# Fitting a nanobody to the small subunit of exodeoxyribonuclease 7

How does a binder cover hydrophobic side chains when charged and polar groups lie right beside them? Burying a nonpolar surface is usually favorable, but taking water away from a charge is costly unless a new partner replaces it. That is the problem posed by this largely helical site on the exodeoxyribonuclease 7 small subunit from Negativicutes.

Target sequence: MRKTKNNPSADITFEDALLKLEIIVDDLEKGELSLEDALANFAQGVSLSQLCLEKLSSAEEQIDLILEEKQGRVTTKPLQLQEEAPC

The binder is a nanobody (VHH) of 126 residues, starting from this sequence: QVQLVESGGGLVQAGGSLRLSCAASGLTSIIFYTAWFRRAPGKEREFVAAIDWLSDSTYYADSVKGRFTISRDHAKNTVSLQMNSLRPEDTAVYYCAALVRYILSLVGHDSEYAYWGQGTRVTVSA

Modelled complex:
């Protein structure tokens, strides 16, 4: 394998991926692609869609981390719980 | 609107090297491939090399394979063509072009490219 496994598409922004996806969908909807080109175009559309979902998940995770940091002293680190003895 | 500006052309002796650059500006989000084409005196424009902006996959004409290397600087939206072991038959005006469709079968066809630079002249002396 000539190329080390890196993911150049991971550098693409969410907005860029959406715009590229829109272009791919437009070409598919025109119905002028050969079968082989249509299949390749569709496969890339799926990949861009998955990339968009991954970026949304990463953004959601960052938001969660920010919210946890703002509540930063509310850790799940147990409080040396002594709650057992309700008796 | 995409604007492309080539640089790096010049005069070089056979066996020498040159590095061409293509700076893209404007709505670069729509670019799927950047390619280099060249036109030698008295000949038709021919495909030289292309790079896929999504995967960084590269494609070369048989006549330059092993001697030329296309690459992309993601941070600067520039595409470079490193030309080594230059021959007099590499003498041409080199054009940078952008394909705004993701259809691999079109990459070698200059008529499918929507945006073009003005070209940079490369002369290889014997």
């Amino acid at each position: 394998m000539r190329k080390t496994k890196n993911n150049p598409s991971a550098d693409i922004t969410f907005e860029d991926a959406l715009l590229k996806l829109e272009i791919i969908v437009d070409d598919l909807e025109k119905g002028e692609l050969s079968l082989e080109d249509a299949l390749a175009n569709f496969a890339q559309g799926v990949s861009l869609s998955q990339l968009c979902l991954e970026k949304l998940s990463s953004a959601e995770e960052q938001i969660d981390l920010i919210l946890e940091e703002k509540q930063g002293r509310v850790t799940t680190k147990p409080l040396q719980l002594q709650e057992e003895a309700p008796c | 609107q995409v604007q492309l500006v080539e640089s790096g052309g010049g005069l070089v002796q056979a066996g020498g090297s040159l590095r061409l650059s293509c700076a893209a500006s404007g709505l670069t989000s729509i670019i799927f491939y950047t390619a280099w084409f060249r036109r030698a005196p008295g000949k038709e424009r021919e495909f030289v090399a292309a790079i896929d902006w999504l995967s960084d996959s590269t494609y070369y004409a048989d006549s330059v394979k092993g001697r030329f290397t296309i690459s992309r600087d993601h941070a600067k939206n520039t595409v470079s063509l490193q030309m080594n072991s230059l021959r007099p038959e590499d003498t041409a005006v080199y054009y940078c072009a952008a394909l705004v469709r993701y259809i691999l079968s079109l990459v070698g066809h200059d008529s499918e490219y929507a945006y073009w630079g003005q070209g940079t002249r490369v002369t290889v002396s014997a």

Numbering runs sequentially along each chain and follows no antibody scheme. Every outcome here comes from assessing the interface of a predicted structure, so structures and outcomes alike are computed, not measured. Each mutant makes one swap in the current lead, the best design so far, and is compared with it.

## Where CDR1 and CDR3 meet the target's aspartates

Swapping S to E at position 29, in CDR1, makes the modelled interaction weaker. The binder's serine rests against target D16 and hydrogen-bonds to it, and also makes a backbone hydrogen bond with target K20. The mutant cannot be placed reliably on the target, so its contacts are unknown. A reasonable inference is that a longer, negative side chain is a poor neighbor for an aspartate.

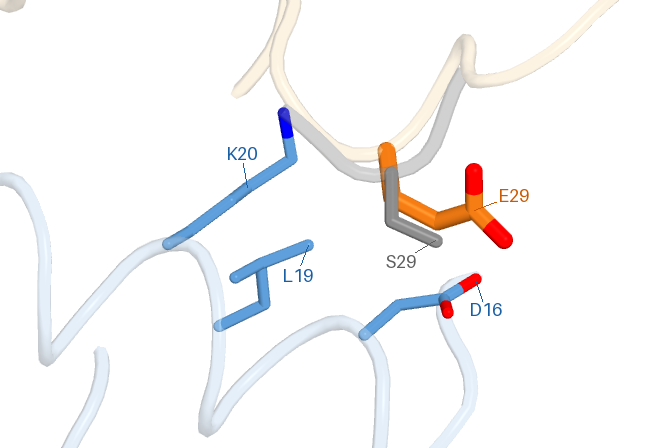
S to E at position 29, with the old side chain in gray, the new one in orange and target D16, L19 and K20 in blue. Dashes in these pictures mark polar contacts in a single prediction; the description keeps to bonds found in a majority of the models.

With R to E at position 101, in CDR3, the mutant comes out far behind in the prediction. The binder's arginine forms a salt bridge with target D27, although it also lies near the positive charge of target K30. With glutamate, the model finds no dependable binding geometry. Reversing the charge probably turns attraction to D27 into repulsion, and the starting design remains the current lead.

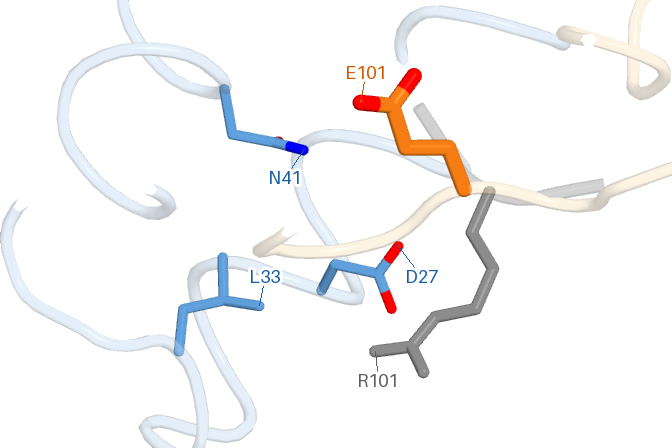
R to E at position 101, with the mutant laid onto the earlier design's pose beside target D27, L33 and N41.

## CDR3 along target L33, D37 and A40

The swap of I to L at position 103 outperforms the starting design in silico by a wide margin. Isoleucine sits against target L33 and D37, whereas leucine only grazes them, so the new side chain's own contacts do not explain the gain. Its neighbors change, however. Binder Y102 leaves target I24 and settles against A40 and N41, while binder L104 gains a backbone hydrogen bond to target D37. Moving the side chain's branch one carbon away from the backbone may let the loop seat better. This mutant becomes the current lead.

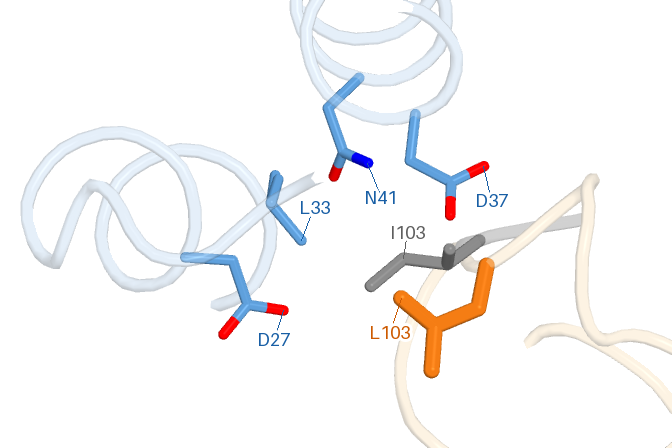
I to L at position 103, shown with target D27, L33, D37 and N41.

Next door, L to P at position 104 is predicted to be beneficial. Both side chains lie against target A40, but proline, which has no amide hydrogen, gives up the backbone hydrogen bond to target D37. Its ring restricts backbone motion, and it may hold the loop in a suitable shape well enough to outweigh that loss. The current lead now carries both L103 and P104.

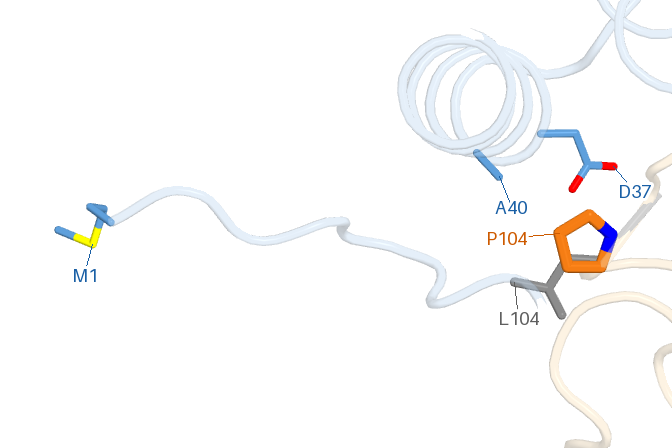
L to P at position 104, shown with target M1, D37 and A40.

## CDR1 around target K20, I23 and I24

Changing F to E at position 32 makes the modelled interaction much weaker. The binder's phenylalanine lies across target K20, I23 and I24, a patch where two isoleucines and the hydrocarbon stem of a lysine can offer a nonpolar surface. The mutant yields no trustworthy arrangement of the complex. Although glutamate could in principle pair with the lysine, it is probably a poor cover for the isoleucines.

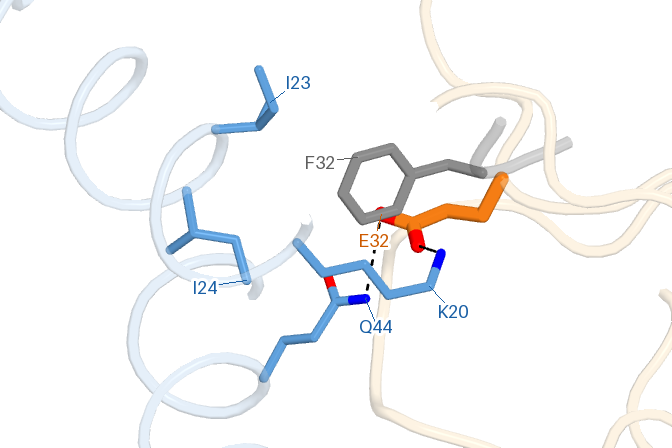
F to E at position 32, shown with target K20, I23, I24 and Q44.

The mutant with F to I at position 32 underperforms heavily in silico. Of the patch that the ring covers, isoleucine just brushes target I23. Elsewhere, binder S29 loses its packing against target D16, and binder Y102 gains a hydrogen bond to target Q44. Hydrophobicity alone appears insufficient here, and the reach and broad face of the ring likely matter. The lead keeps F32.

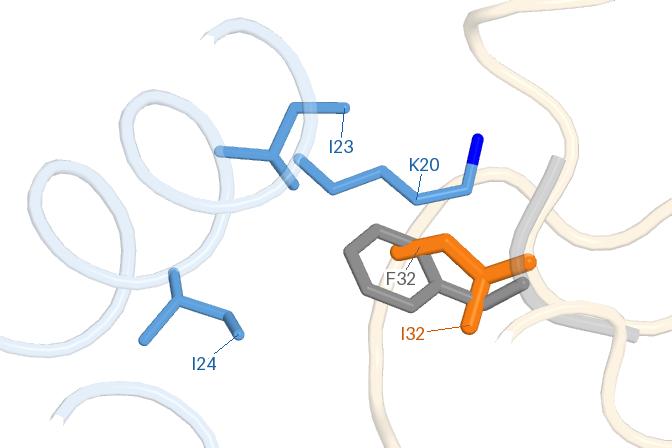
F to I at position 32, shown with target K20, I23 and I24.

Swapping T to V at position 28 is predicted to be neutral. These side chains have nearly the same shape, with a methyl group in place of a hydroxyl, and each makes only glancing contact with target K20. The hydroxyl seems to do little for the interface. A tie does not displace the current lead, so threonine stays.

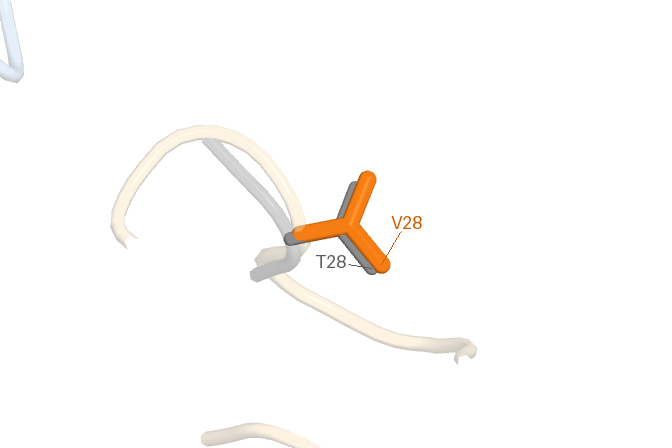
T to V at position 28, with no target residue close enough to be drawn.

## Around the site, from the target's N-terminal loop to E36 and D37

With S to T at position 105, in CDR3, the prediction comes out about level. Serine hydrogen-bonds to target D37 through both its side chain and its backbone. Threonine preserves this arrangement and adds packing against target E36 and D37. The added contact brings no clear predicted advantage, which suggests that the polar pairing matters more, and the swap is not carried forward.

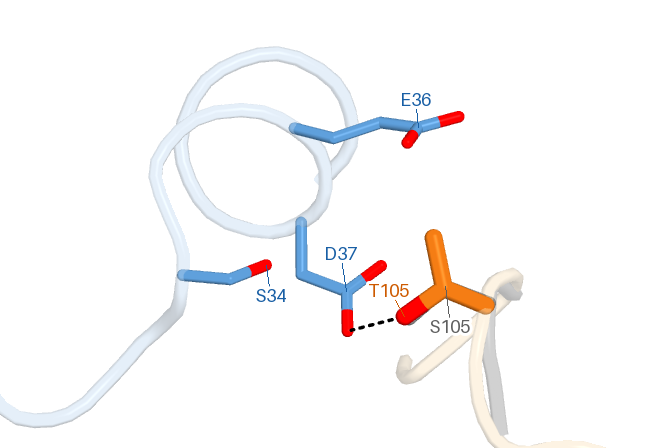
S to T at position 105, shown with target S34, E36 and D37.

In CDR2, L to H at position 54 is predicted to be deleterious. The binder's leucine makes a backbone-to-backbone hydrogen bond with target S9 while its side chain nestles among target K20, Q44 and L48. Histidine keeps the bond and lies against S9, Q44 and L48, but no longer against K20. Binder S29 also loses its backbone hydrogen bond to that lysine. A flat, more polar ring seems to fit this space less well than an aliphatic side chain.

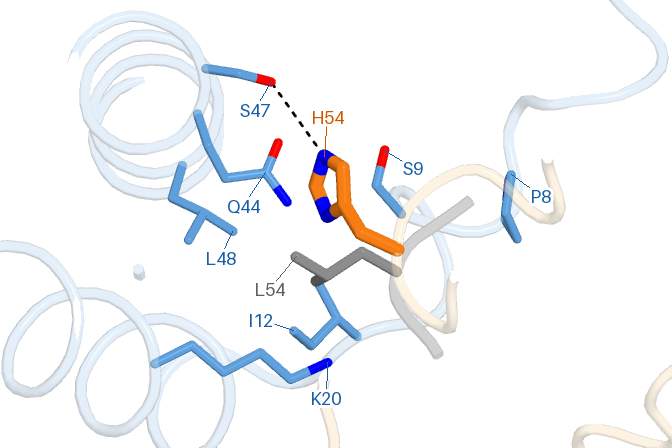
L to H at position 54, among target residues including S9, K20, Q44 and L48.

Back in CDR3, P to H at position 104 comes out behind in the prediction. Histidine restores the backbone hydrogen bond to target D37 but loses the contact with target A40. Leucine and histidine both make that bond, and both rank below proline. The likely lesson is that loop shape, together with contact at A40, counts for more than this particular bond.

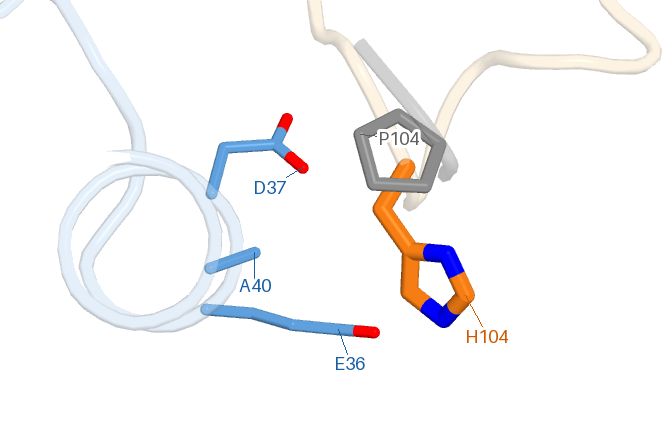
P to H at position 104, shown with target E36, D37 and A40.

The swap of S to W at position 29, in CDR1, underperforms in silico. Tryptophan lies against target D16 and L19 and keeps the backbone hydrogen bond to target K20, while binder L103 gains contact with target D37. The hydrogen bond to D16, however, is gone. Taken with the glutamate mutant, this suggests that a small hydrogen-bond donor suits the position better than a larger side chain does.

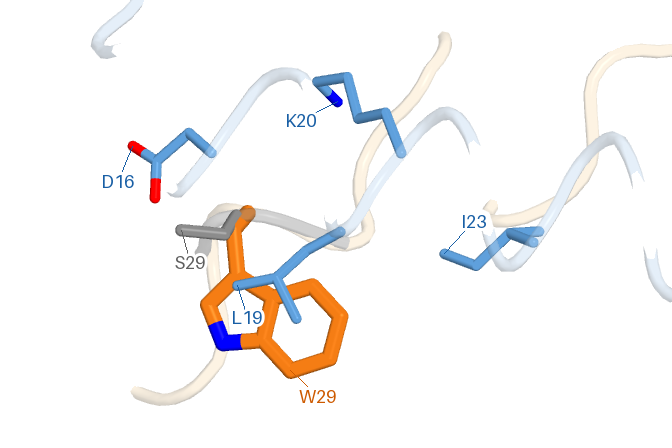
S to W at position 29, shown with target D16, L19, K20 and I23.

Changing L to R at position 106, in CDR3, leaves the modelled interaction about as strong as before. Either side chain only skims target D37, and arginine forms no salt bridge with it. An opposite charge in the neighborhood apparently adds little without a close pairing. The lead retains leucine.

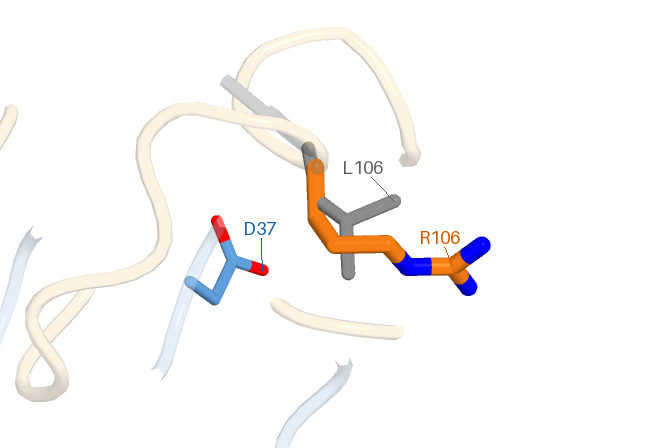
L to R at position 106, shown with target D37.

The modelled interaction gets weaker with S to D at position 105. Serine's hydrogen bonds to target D37 disappear, and the new carboxylate sits close to the negative charges of target E36 and D37. Farther off, binder Y102 gains a hydrogen bond to target Q44, and binder L54 loses contact with target L48. Ionized aspartate cannot donate a hydrogen bond from its side chain, so lost bonding and repulsion probably both contribute.

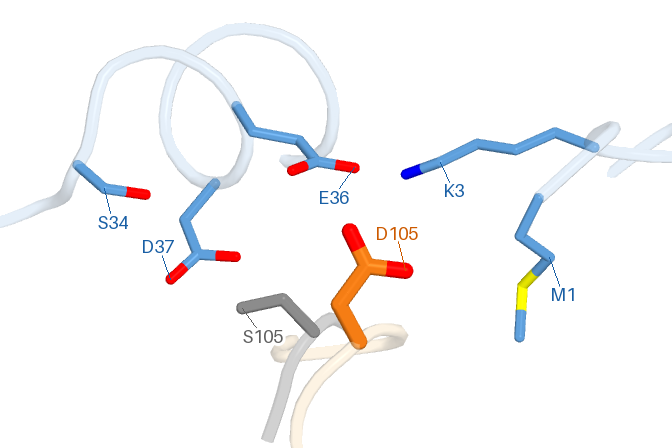
S to D at position 105, among target residues including S34, E36 and D37.

Swapping L to P at position 103 is predicted to be strongly deleterious. Leucine has only faint contact with target L33 and D37, yet with proline the model cannot settle on a reliable complex. Lost side-chain contact hardly accounts for so large an effect. Isoleucine and proline both constrain the backbone more than leucine does, so this position may need a conformation that neither adopts easily.

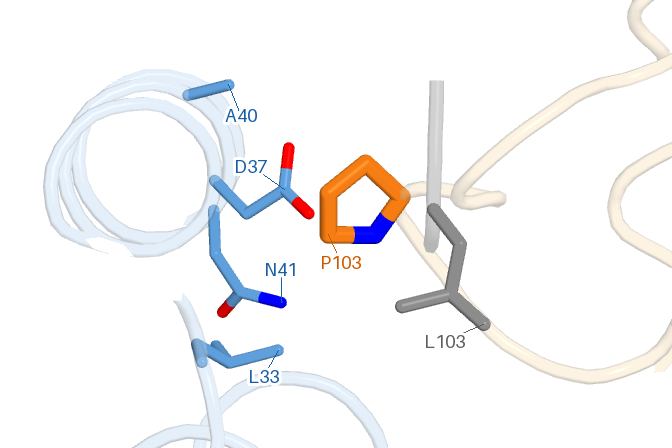
L to P at position 103, shown with target L33, D37, A40 and N41.

## Aromatic and aliphatic side chains across the three CDRs

The mutant with Y to F at position 33, in CDR1, performs on a par with the current lead in silico. Neither ring makes a consistent contact with the target, so removing the hydroxyl plausibly changes little at the interface. Tyrosine stays.

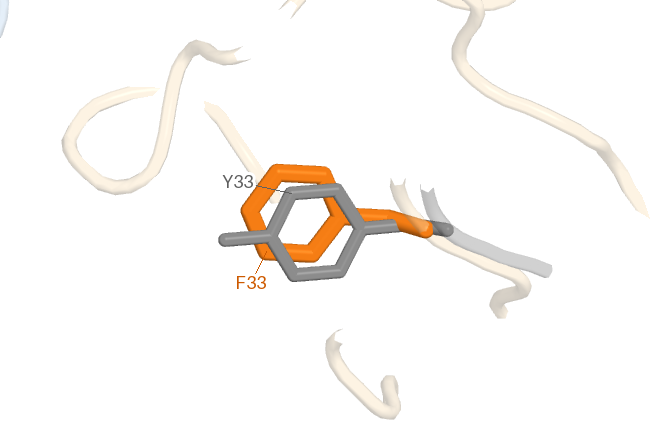
Y to F at position 33, with no target residue near enough to appear.

In CDR2, L to I at position 54 is predicted to be neutral. Isoleucine preserves the backbone pairing with target S9 and the packing against target K20, Q44 and L48, and it also reaches target P8. Unlike histidine, it is aliphatic and stays in contact with K20, which may be why it is tolerated. The lead keeps leucine.

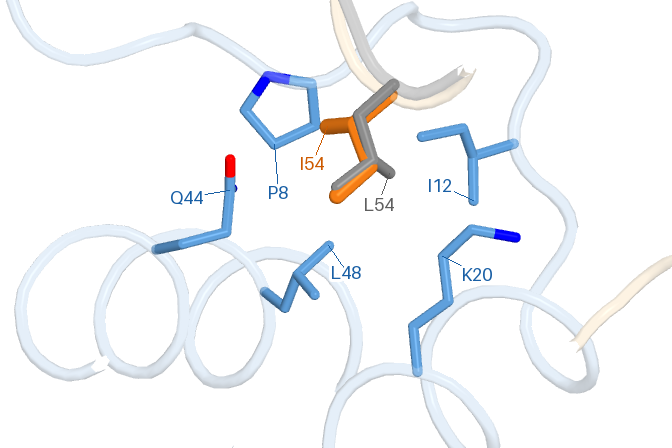
L to I at position 54, shown with target P8, I12, K20, Q44 and L48.

With Y to F at position 102, in CDR3, the modelled interaction is essentially unchanged. Both rings rest on target A40, N41 and Q44, and both residues make a backbone hydrogen bond to N41. The ring and backbone appear to do the work, leaving the hydroxyl dispensable. The swap is not adopted.

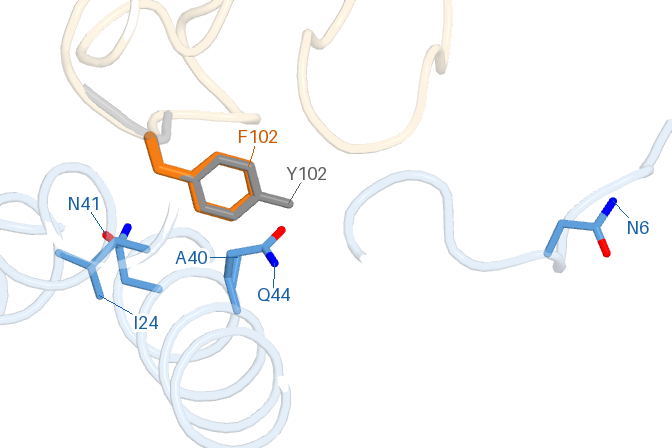
Y to F at position 102, among target residues including A40, N41 and Q44.

## Hydrogen bonds to target K20 and D37

The swap of I to D at position 31, in CDR1, comes out behind in the prediction. Both residues make the same backbone hydrogen bond to target K20, and aspartate gains no salt bridge with the lysine. The contacts do not explain this result, and isoleucine remains in place.

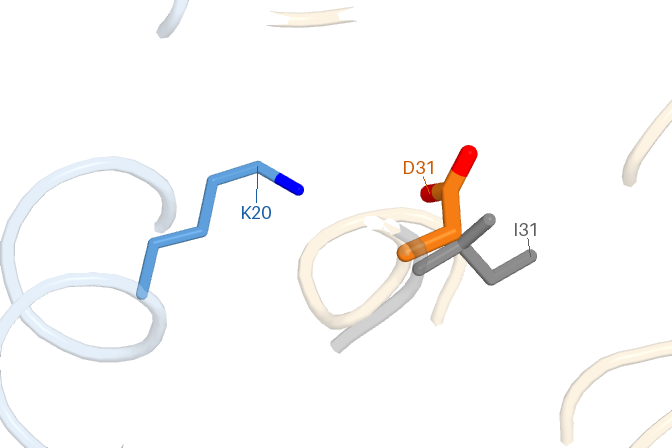
I to D at position 31, shown with target K20.

Changing S to N at position 105 leaves the mutant roughly even with the current lead in the prediction. Asparagine loses the backbone hydrogen bond to target D37 but still bonds to it through its side chain, and binder Y102 gains a hydrogen bond to target Q44. Asparagine is about the size of aspartate, yet it is neutral and can donate hydrogen bonds. This points to charge and bonding, more than size, as the trouble with aspartate here. Serine stays.

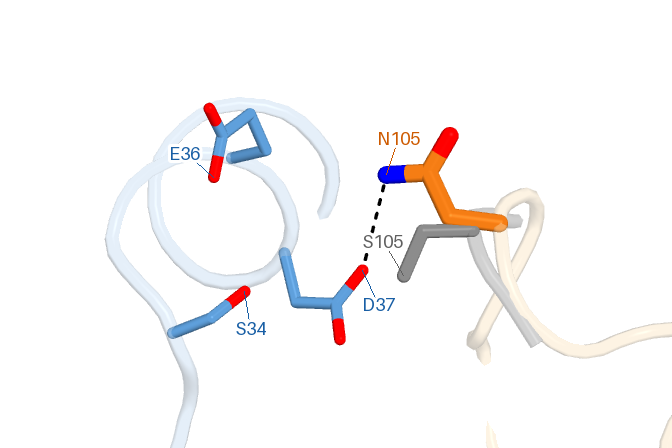
S to N at position 105, shown with target S34, E36 and D37.

## The whole interface

The best design overall carries two swaps, I to L at position 103 and L to P at position 104. It comes out far ahead of the starting design in the prediction, and its interface is modelled with confidence.

Final sequence: QVQLVESGGGLVQAGGSLRLSCAASGLTSIIFYTAWFRRAPGKEREFVAAIDWLSDSTYYADSVKGRFTISRDHAKNTVSLQMNSLRPEDTAVYYCAALVRYLPSLVGHDSEYAYWGQGTRVTVSA

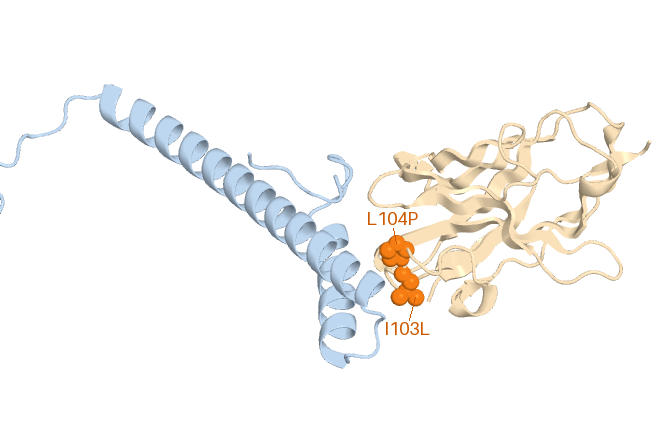
The whole final complex, with the target in pale blue, the binder in pale orange and the side chains that differ from the start as orange spheres.

In CDR1, the predictions favor a small hydrogen-bond donor at position 29, facing target D16, and a broad aromatic ring at 32, covering target K20, I23 and I24. They also prefer isoleucine to aspartate at 31. In CDR2, they favor leucine or isoleucine at 54, with its backbone paired to target S9. Binder L27 and I30 add hydrophobic contact around target L19, and framework H74 hydrogen-bonds to target D11, although no mutant tests these positions.

In CDR3, the predictions favor arginine at 101 opposite target D27, tyrosine or phenylalanine at 102, and a neutral hydrogen-bond donor at 105 for target D37. Leucine at 103 and proline at 104 give the predicted gains, probably by shaping the loop. Binder positions 28, 33 and 106 have little or no contact with the target and tolerate the swaps tried.

The computed rankings argue against acidic side chains at binder positions 29, 31, 32, 101 and 105, tryptophan at 29, isoleucine at 32, histidine at 54 or 104, and isoleucine or proline at 103. Overall, they favor a binder that covers the target's nonpolar patches with well-fitted hydrophobic groups and meets its aspartates with hydrogen-bond donors or a closely paired positive charge.